Side-chain replacements in a nanobody against an ArsR family regulator

The target was an ArsR family transcriptional regulator from Lachnospiraceae, or possibly one domain of it. The site spanned helices, loops and strands, with hydrophobic side chains among charged and polar ones. Every structure and binding outcome here was predicted by computer, not measured.

Target sequence: MSEETLFELTDLFKILGDPTRIKLILLLANREYCVSELADQIGTTHSAISHQLSLLRAKRLLYKRKSGRQIYYTLAKRKIIILIEAGQMILKQKDSESVKH

Starting nanobody: QVQLVESGGGPVEAGGSLRLSCAASGRTSSIDNMAWFRQAPGKEREFLSVLNLPIGIASIADSVKGRFTMSRDPAKITVYLQMNGLKPEDTAVYYCAANRGGRSRSPRRWSSYGDWGQGTQVTVSS

The predicted pose of the binder on its target:
């Protein structure tokens, strides 16, 4: 693994190290949303959501499109959901006599 | 169409707890959000909580945060409102609502919901 790839991989996992960003990724994988709707869904401020969206966009994880006066966001790199799902499976291994899927 | 049936309301003493249930039936696969509202006499419907049904993420209105929580049954399309530390000012008719996905801009506004339950009365005595 190259040093550049190691840095990029580390940076990707840092993106998942925030509960608000995980919620945003999950919502945006399901359908498109605007900032006000995401703030309402998560229960936080417009500015907090806008900040988190700018971080995700800087990593090219989101698409945006205009429709009228609104900007809508969707998830661009959908394979990131696999990382979230793998994390959930890891968390369950410690508490189960059998794996239930 | 989606049919919604609330249950679990009734009288309760101040400081007590209630758990409201809302069972959804019909075209439930198109549901985006399920939400709880309440309406006291002479007042507009007040938003309490919303759950994004496909993802399972819930959020609570600031006015009841810490006292009320929303959840769902993982096995069926049923959502719950757990209400703790009830006060006389919580006396109202509590409504379950559902909307369809797409261009909902305001999941906390009652006008964003097209399907409603009959309501269940909660009466908190001092």
């Amino acid at each position: 693994m190259s040093e550049e790839t190691l840095f990029e991989l580390t940076d990707l996992f840092k993106i998942l190290g925030d509960p608000t960003r995980i919620k945003l990724i999950l919502l945006l994988a399901n359908r498109e949303y605007c900032v006000s709707e995401l703030a309402d869904q998560i229960g936080t401020t417009h500015s907090a959501i806008s900040h988190q969206l700018s971080l995700l966009r800087a990593k090219r994880l989101l698409y945006k499109r205009k429709s009228g006066r609104q900007i809508y966001y969707t998830l661009a790199k959908r394979k990131i959901i696999i990382l979230i799902e793998a994390g959930q499976m890891i968390l369950k291994q410690k508490d189960s006599e059998s794996v239930k899927h | 169409q989606v049919q919604l049936v609330e249950s679990g309301g009734g009288p309760v003493e101040a400081g007590g707890s209630l758990r409201l249930s809302c069972a959804a039936s019909g075209r439930t696969s198109s549901i985006d959000n399920m939400a709880w509202f309440r309406q006291a006499p002479g007042k507009e419907r007040e938003f309490l909580s919303v759950l994004n049904l496909p993802i399972g993420i819930a959020s609570i209105a600031d006015s009841v945060k810490g006292r009320f929580t929303m959840s769902r049954d993982p096995a069926k399309i049923t959502v719950y409102l757990q209400m703790n530390g009830l006060k006389p000012e919580d006396t109202a008719v509590y409504y379950c609502a559902a909307n369809r996905g797409g261009r909902s801009r305001s999941p906390r506004r009652w006008s964003s919901y097209g399907d409603w339950g009959q309501g269940t009365q909660v009466t908190v005595s001092s």

Numbering is sequential along each chain, rather than by an antibody scheme. Each design altered the running best, initially the starting nanobody, and replacements always refer to the binder.

The first design made G101F in CDR3, where the glycine grazed target R31. By the model's reckoning, this variant was a weaker binder than the running best, and it was dropped. The phenylalanine only brushed target N30, while binder P107 lost its packing on target E37. The ring probably crowded the loop without finding a surface to bury itself against.

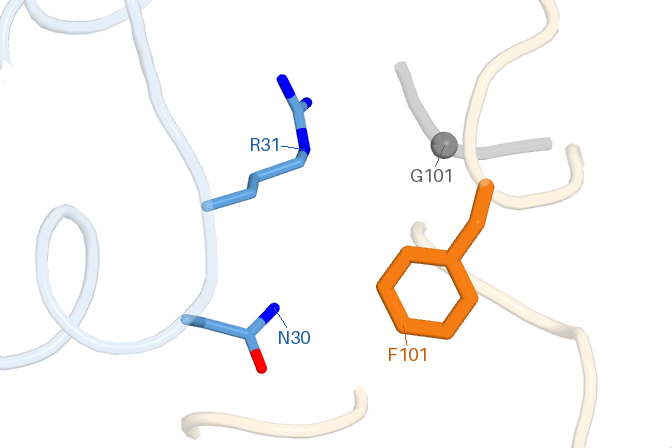
G101F near target N30 and R31, with the old side chain gray, the new one orange and target residues blue. Each close-up shows one of several predicted models, with close polar atoms joined by dashes; the description keeps to bonds found in a majority of the models.

Next came I55V and S59Q in CDR2. The isoleucine packed against target L26, L27 and N30, while the serine hydrogen-bonded to the backbone of target D40 and Q41 and touched I42. Predicted binding by this variant trailed that of the running best, so neither was kept. Glutamine preserved the serine's contacts, but valine no longer reached N30, and binder N52 left target L27. Thinner hydrophobic packing may have been responsible, though the replacements were not separated.

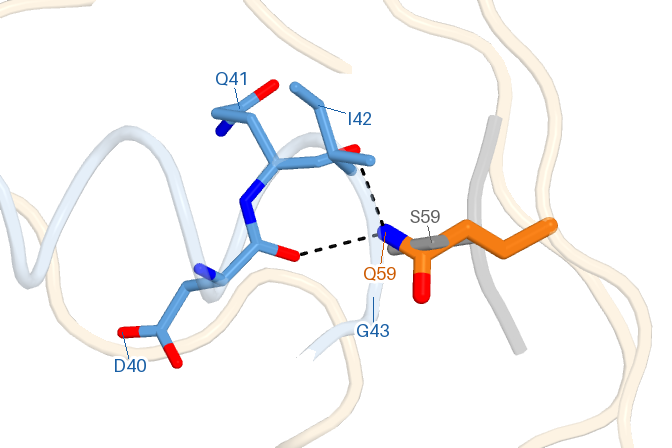
S59Q with target D40, Q41, I42 and G43.

S104G replaced a CDR3 serine that lay only lightly against target E37. The thing to know about S104G is that it strengthened the predicted interaction, making this design the running best. The glycine backbone hydrogen-bonded to target E37 and Y72, and binder S106 gained a hydrogen bond to target D40. Glycine allows backbone shapes that other residues resist, which probably let the loop settle against these polar partners.

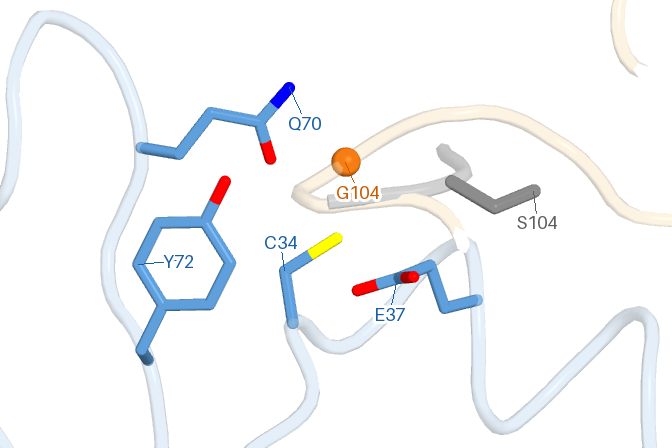
S104G with target C34, E37, Q70 and Y72, the old binder laid onto the new pose.

I57L changed a CDR2 isoleucine resting on target K23 and L27. By the model's reckoning, the variant was about as good a binder as the running best, which stayed in place. Leucine packed on the same residues. Either isomer apparently supplied enough hydrocarbon to cover L27 and the nonpolar stem of the lysine.

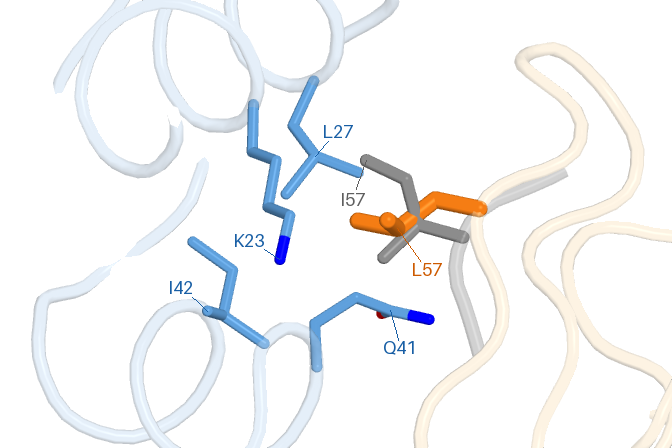
I57L with target K23, L27, Q41 and I42.

G104H and R108K were made together in CDR3. The glycine backbone bonded to target E37 and Y72, and the arginine packed on target D40 and hydrogen-bonded to its backbone. Computed binding fell far behind that of the running best, and both were discarded. The pose shifted, the histidine backbone bonded to D40 instead, and the lysine held no steady contact. Histidine may have distorted the loop, or lysine may have lacked the reach and broad hydrogen-bonding tip of arginine.

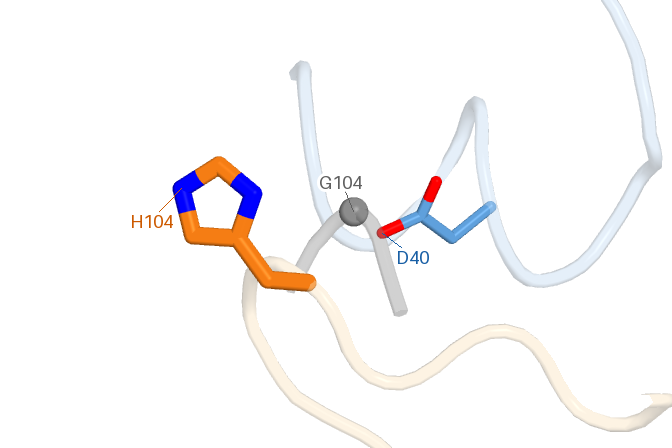
G104H with target D40, the old binder laid onto the new pose.

P107Q replaced the CDR3 proline lying against target D40 and Q41. The main point about P107Q is that it greatly weakened the predicted interaction, so the proline stayed. Glutamine found no lasting partner, and the binder shifted, with its N52 losing target L27 and Y33. Proline's ring probably both provided a packing surface and held the loop in shape.

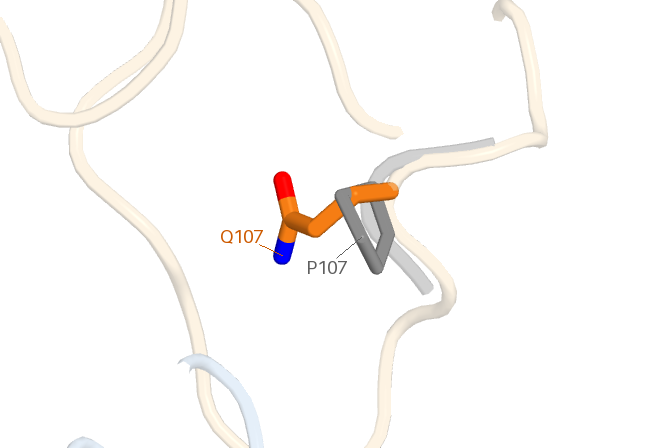
P107Q, with the old binder laid onto the new pose.

Another design combined P54V and I57T in CDR2, where the proline touched target N30 and the isoleucine covered target K23 and L27. By the model's reckoning, it was a much weaker binder than the running best and was set aside. Valine packed on target L26, while threonine hydrogen-bonded to K23 but gave up L27. An exposed hydrogen bond may be poor compensation for hydrophobic burial, although losing the rigid proline could also have mattered.

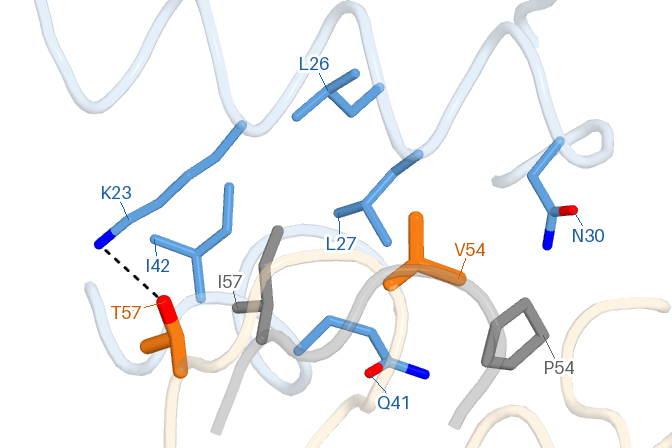
I57T and P54V with target K23, L26, L27, N30, Q41 and I42.

I55M altered the isoleucine seated on target L26 and L27. Modelled binding by the I55M variant lagged far behind that of the running best, and isoleucine was retained. Methionine reached target K23 as well as both leucines, but the pose moved and binder N52 lost target L27 and Y33. This patch seemed to require a particular shape, which a longer, more flexible chain did not supply.

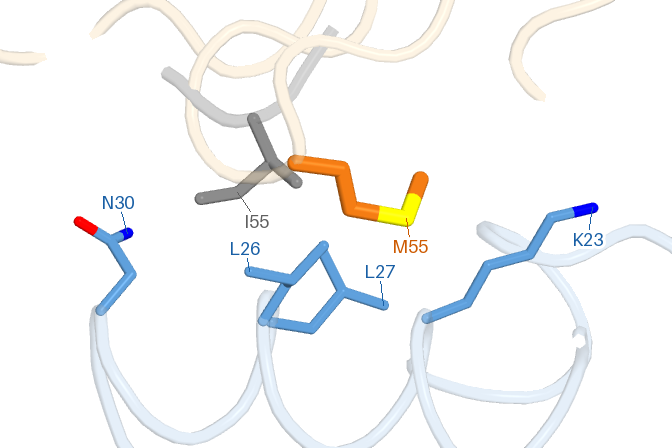
I55M with target K23, L26, L27 and N30.

R105V replaced a CDR3 arginine that scarcely touched target E37. What matters about R105V is that it weakened the predicted interaction, so it was not adopted. Valine was equally peripheral, and binder R103 even gained a salt bridge to target E32. The contacts did not explain the loss, though removing a positive charge near an acidic surface may have contributed.

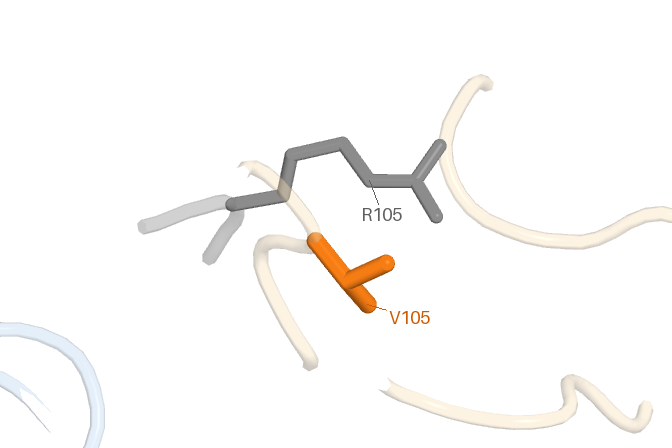
R105V in the binder.

D32E lengthened the CDR1 aspartate that formed a salt bridge with target R31. By the model's reckoning, this variant was a stronger binder than the running best and took its place. Glutamate kept the bridge, while binder R103 gained packing and a salt bridge with the target's own E32, and binder S59 regained target I42. The extra methylene may have let the charges pair while the other loops sat more comfortably.

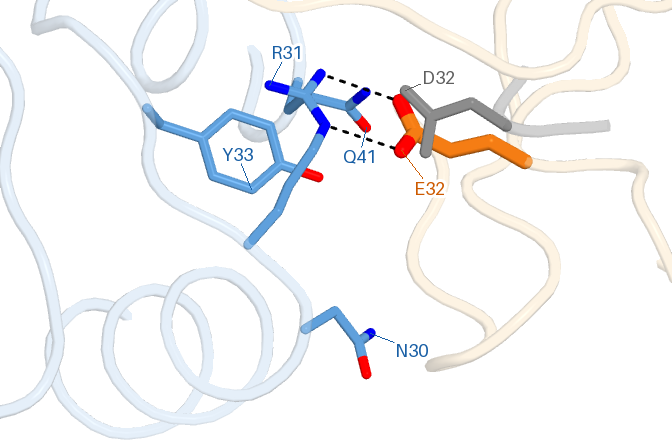
D32E with target N30, R31, Y33 and Q41.

S59K changed the serine that bonded to the backbone of target D40 and Q41 and packed on I42. Predicted binding fell far short of that of the running best, and the serine remained. The model could not place this variant with confidence, so its contacts were unknown. Glutamine had earlier kept the backbone bonds, which suggested that lysine's charge or greater reach was the difficulty.

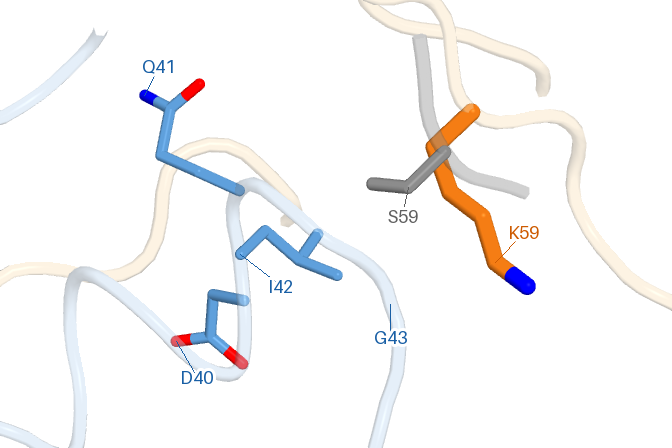
S59K with target D40, Q41, I42 and G43.

R103F replaced a CDR3 arginine that packed on target E32 and Y72, formed a salt bridge with that glutamate and hydrogen-bonded to target S67, while lying near the like-charged target R65. The thing to note about R103F is that it weakened the computed interaction and was dropped. Phenylalanine kept only the packing on Y72. Arginine's polar bonds were apparently worth more than relief from repulsion by R65.

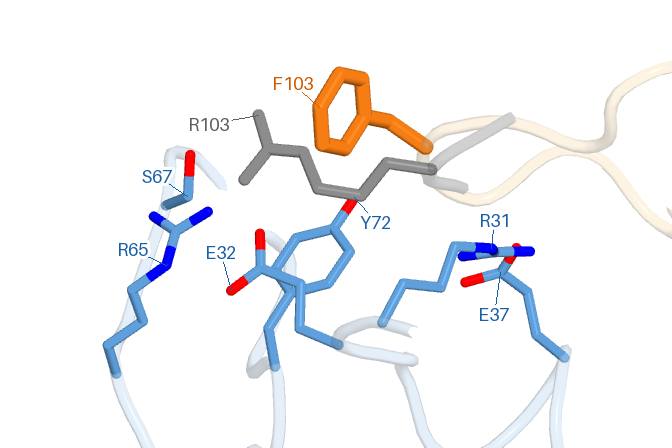
R103F with target R31, E32, E37, R65, S67 and Y72.

E32I replaced the binder glutamate paired with target R31. In the model's estimation, the variant was a weaker binder than the running best, so glutamate stayed. Isoleucine merely skimmed target N30 and Y33. The likely cost was the salt bridge, which both aspartate and glutamate had provided.

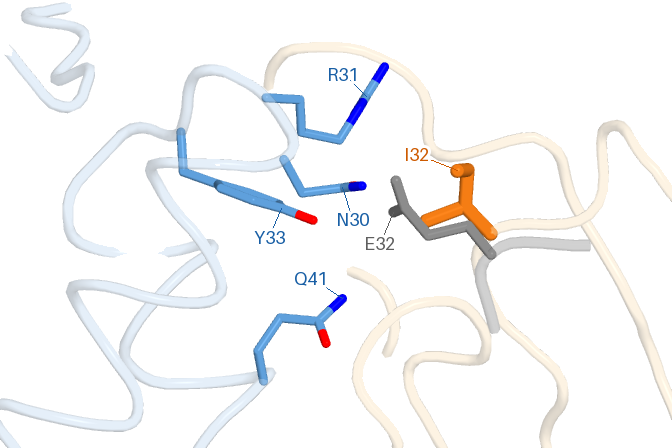
E32I with target N30, R31, Y33 and Q41.

S111E changed a CDR3 serine that had no steady contact with the target. Predicted binding by the S111E variant resembled that of the running best, and it was not carried forward. Glutamate also stayed clear of the target, so its charge probably faced solvent and had little to act on.

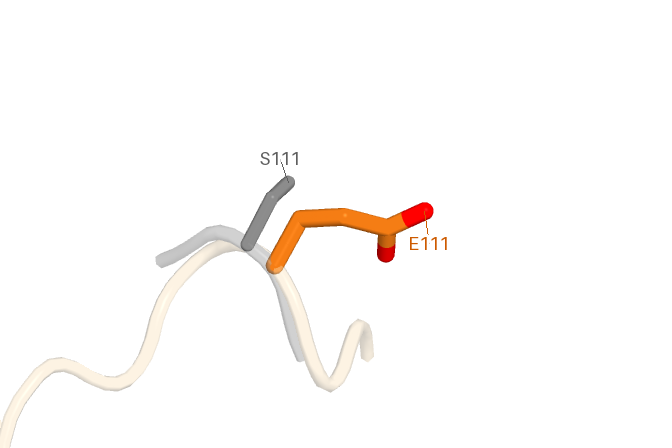
S111E in the binder.

I57L was then paired with G102E. The isoleucine packed on target K23 and L27, and the CDR3 glycine grazed target R31 and E37. The thing to know about this pair is that it strengthened the predicted interaction, and both entered the running best. Leucine added target I42 to its contacts, binder E32 gained a hydrogen bond to target Y33, and binder E102 remained marginal. I57L alone had been neutral before D32E was present, and G102E was never tried alone, so neither could be given the credit.

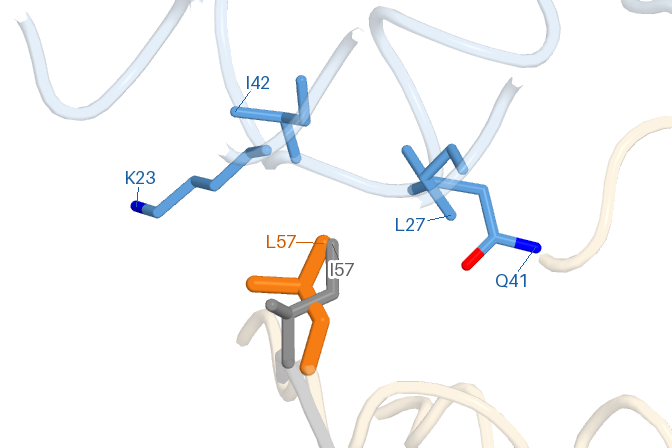
I57L with target K23, L27, Q41 and I42.

R103Y came with G104A. The arginine engaged target E32, S67 and Y72, and the glycine backbone bonded to target E37. By the model's reckoning, this variant was a far weaker binder than the running best, and neither was kept. Tyrosine made no stable contact, alanine lost the backbone bond, and binder S106 let go of target D40. Both replacements plausibly contributed, given the earlier results with phenylalanine at 103 and serine at 104.

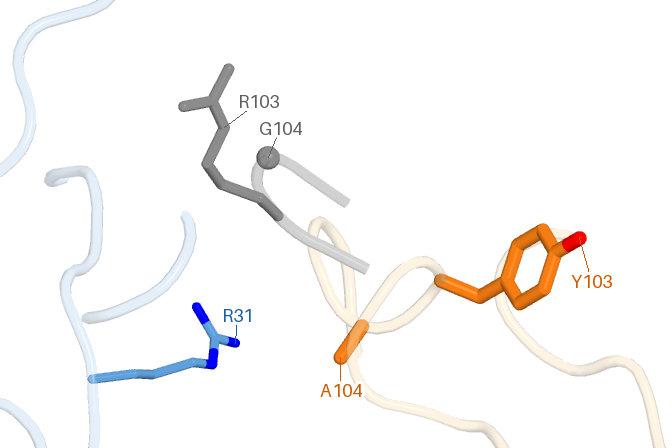
R103Y and G104A with target R31, the old binder laid onto the new pose.

E32I was tried on the updated running best, whose glutamate now held both target R31 and Y33. Computed binding trailed that of the running best, and the replacement was discarded. Isoleucine only brushed those residues. A hydrocarbon side chain can form neither a salt bridge nor a hydrogen bond, which likely explained the loss.

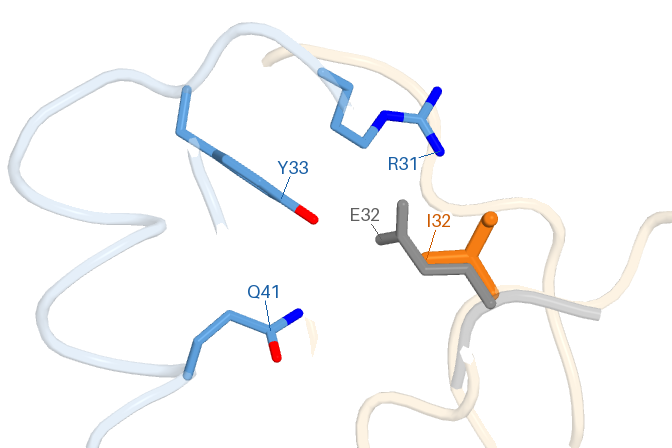
E32I with target R31, Y33 and Q41.

P54L and I55L were combined in CDR2, where the proline lightly touched target N30 and the isoleucine packed on target L26 and L27. The point about this pair is that it sharply weakened the predicted interaction, so it was left behind. Binder L54 packed on N30 and L55 kept both leucines, but binder L57 lost target I42. These modest contact changes hardly explained so large a drop; altered branching or a looser loop may have been involved.

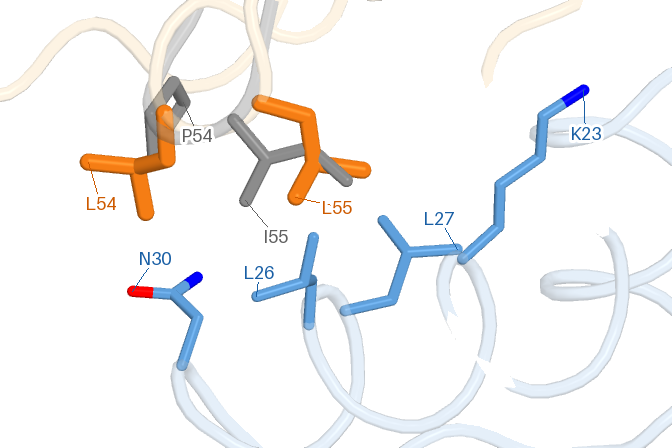
I55L and P54L with target K23, L26, L27 and N30.

The best design overall carried D32E, I57L, G102E and S104G. It was predicted to bind far better than the starting nanobody, with a confidently modelled interface.

Final sequence: QVQLVESGGGPVEAGGSLRLSCAASGRTSSIENMAWFRQAPGKEREFLSVLNLPIGLASIADSVKGRFTMSRDPAKITVYLQMNGLKPEDTAVYYCAANRGERGRSPRRWSSYGDWGQGTQVTVSS

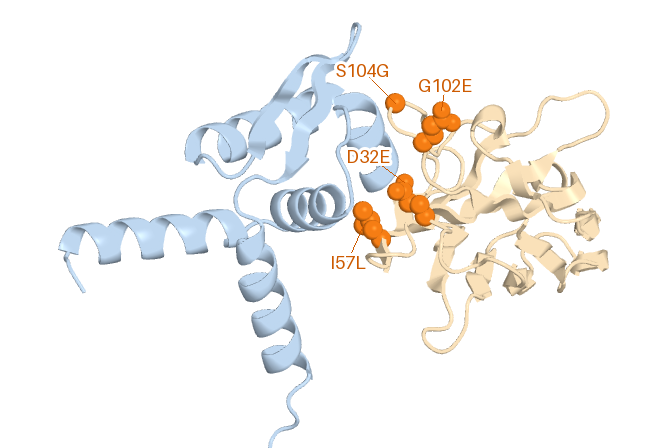
The final complex, with the target pale blue, the binder pale orange and side chains that differ from the start as orange spheres.

For this target, the predictions favored branched hydrophobic side chains over its K23, L26, L27 and I42: isoleucine at binder position 55, and leucine or isoleucine at 57. Nearby, binder N33 and N52 hydrogen-bonded to target Q41, and a small, neutral serine at 59 suited the backbone of target D40 and Q41. The charged part of the site called for complementary partners, with glutamate at binder position 32 facing target R31 and Y33, and arginine at 103 facing target E32, S67 and Y72. In CDR3, glycine at 104 appeared to let the backbone reach target E37, while S106, P107 and R108 gathered around target D40.

The predictions argued against hydrophobic substitutes for binder E32, R103 or R105, a large ring at 101, methionine at 55, lysine at 59 and glutamine in place of P107. Replacing binder P54 or R108 also looked risky, although each was changed only alongside another residue.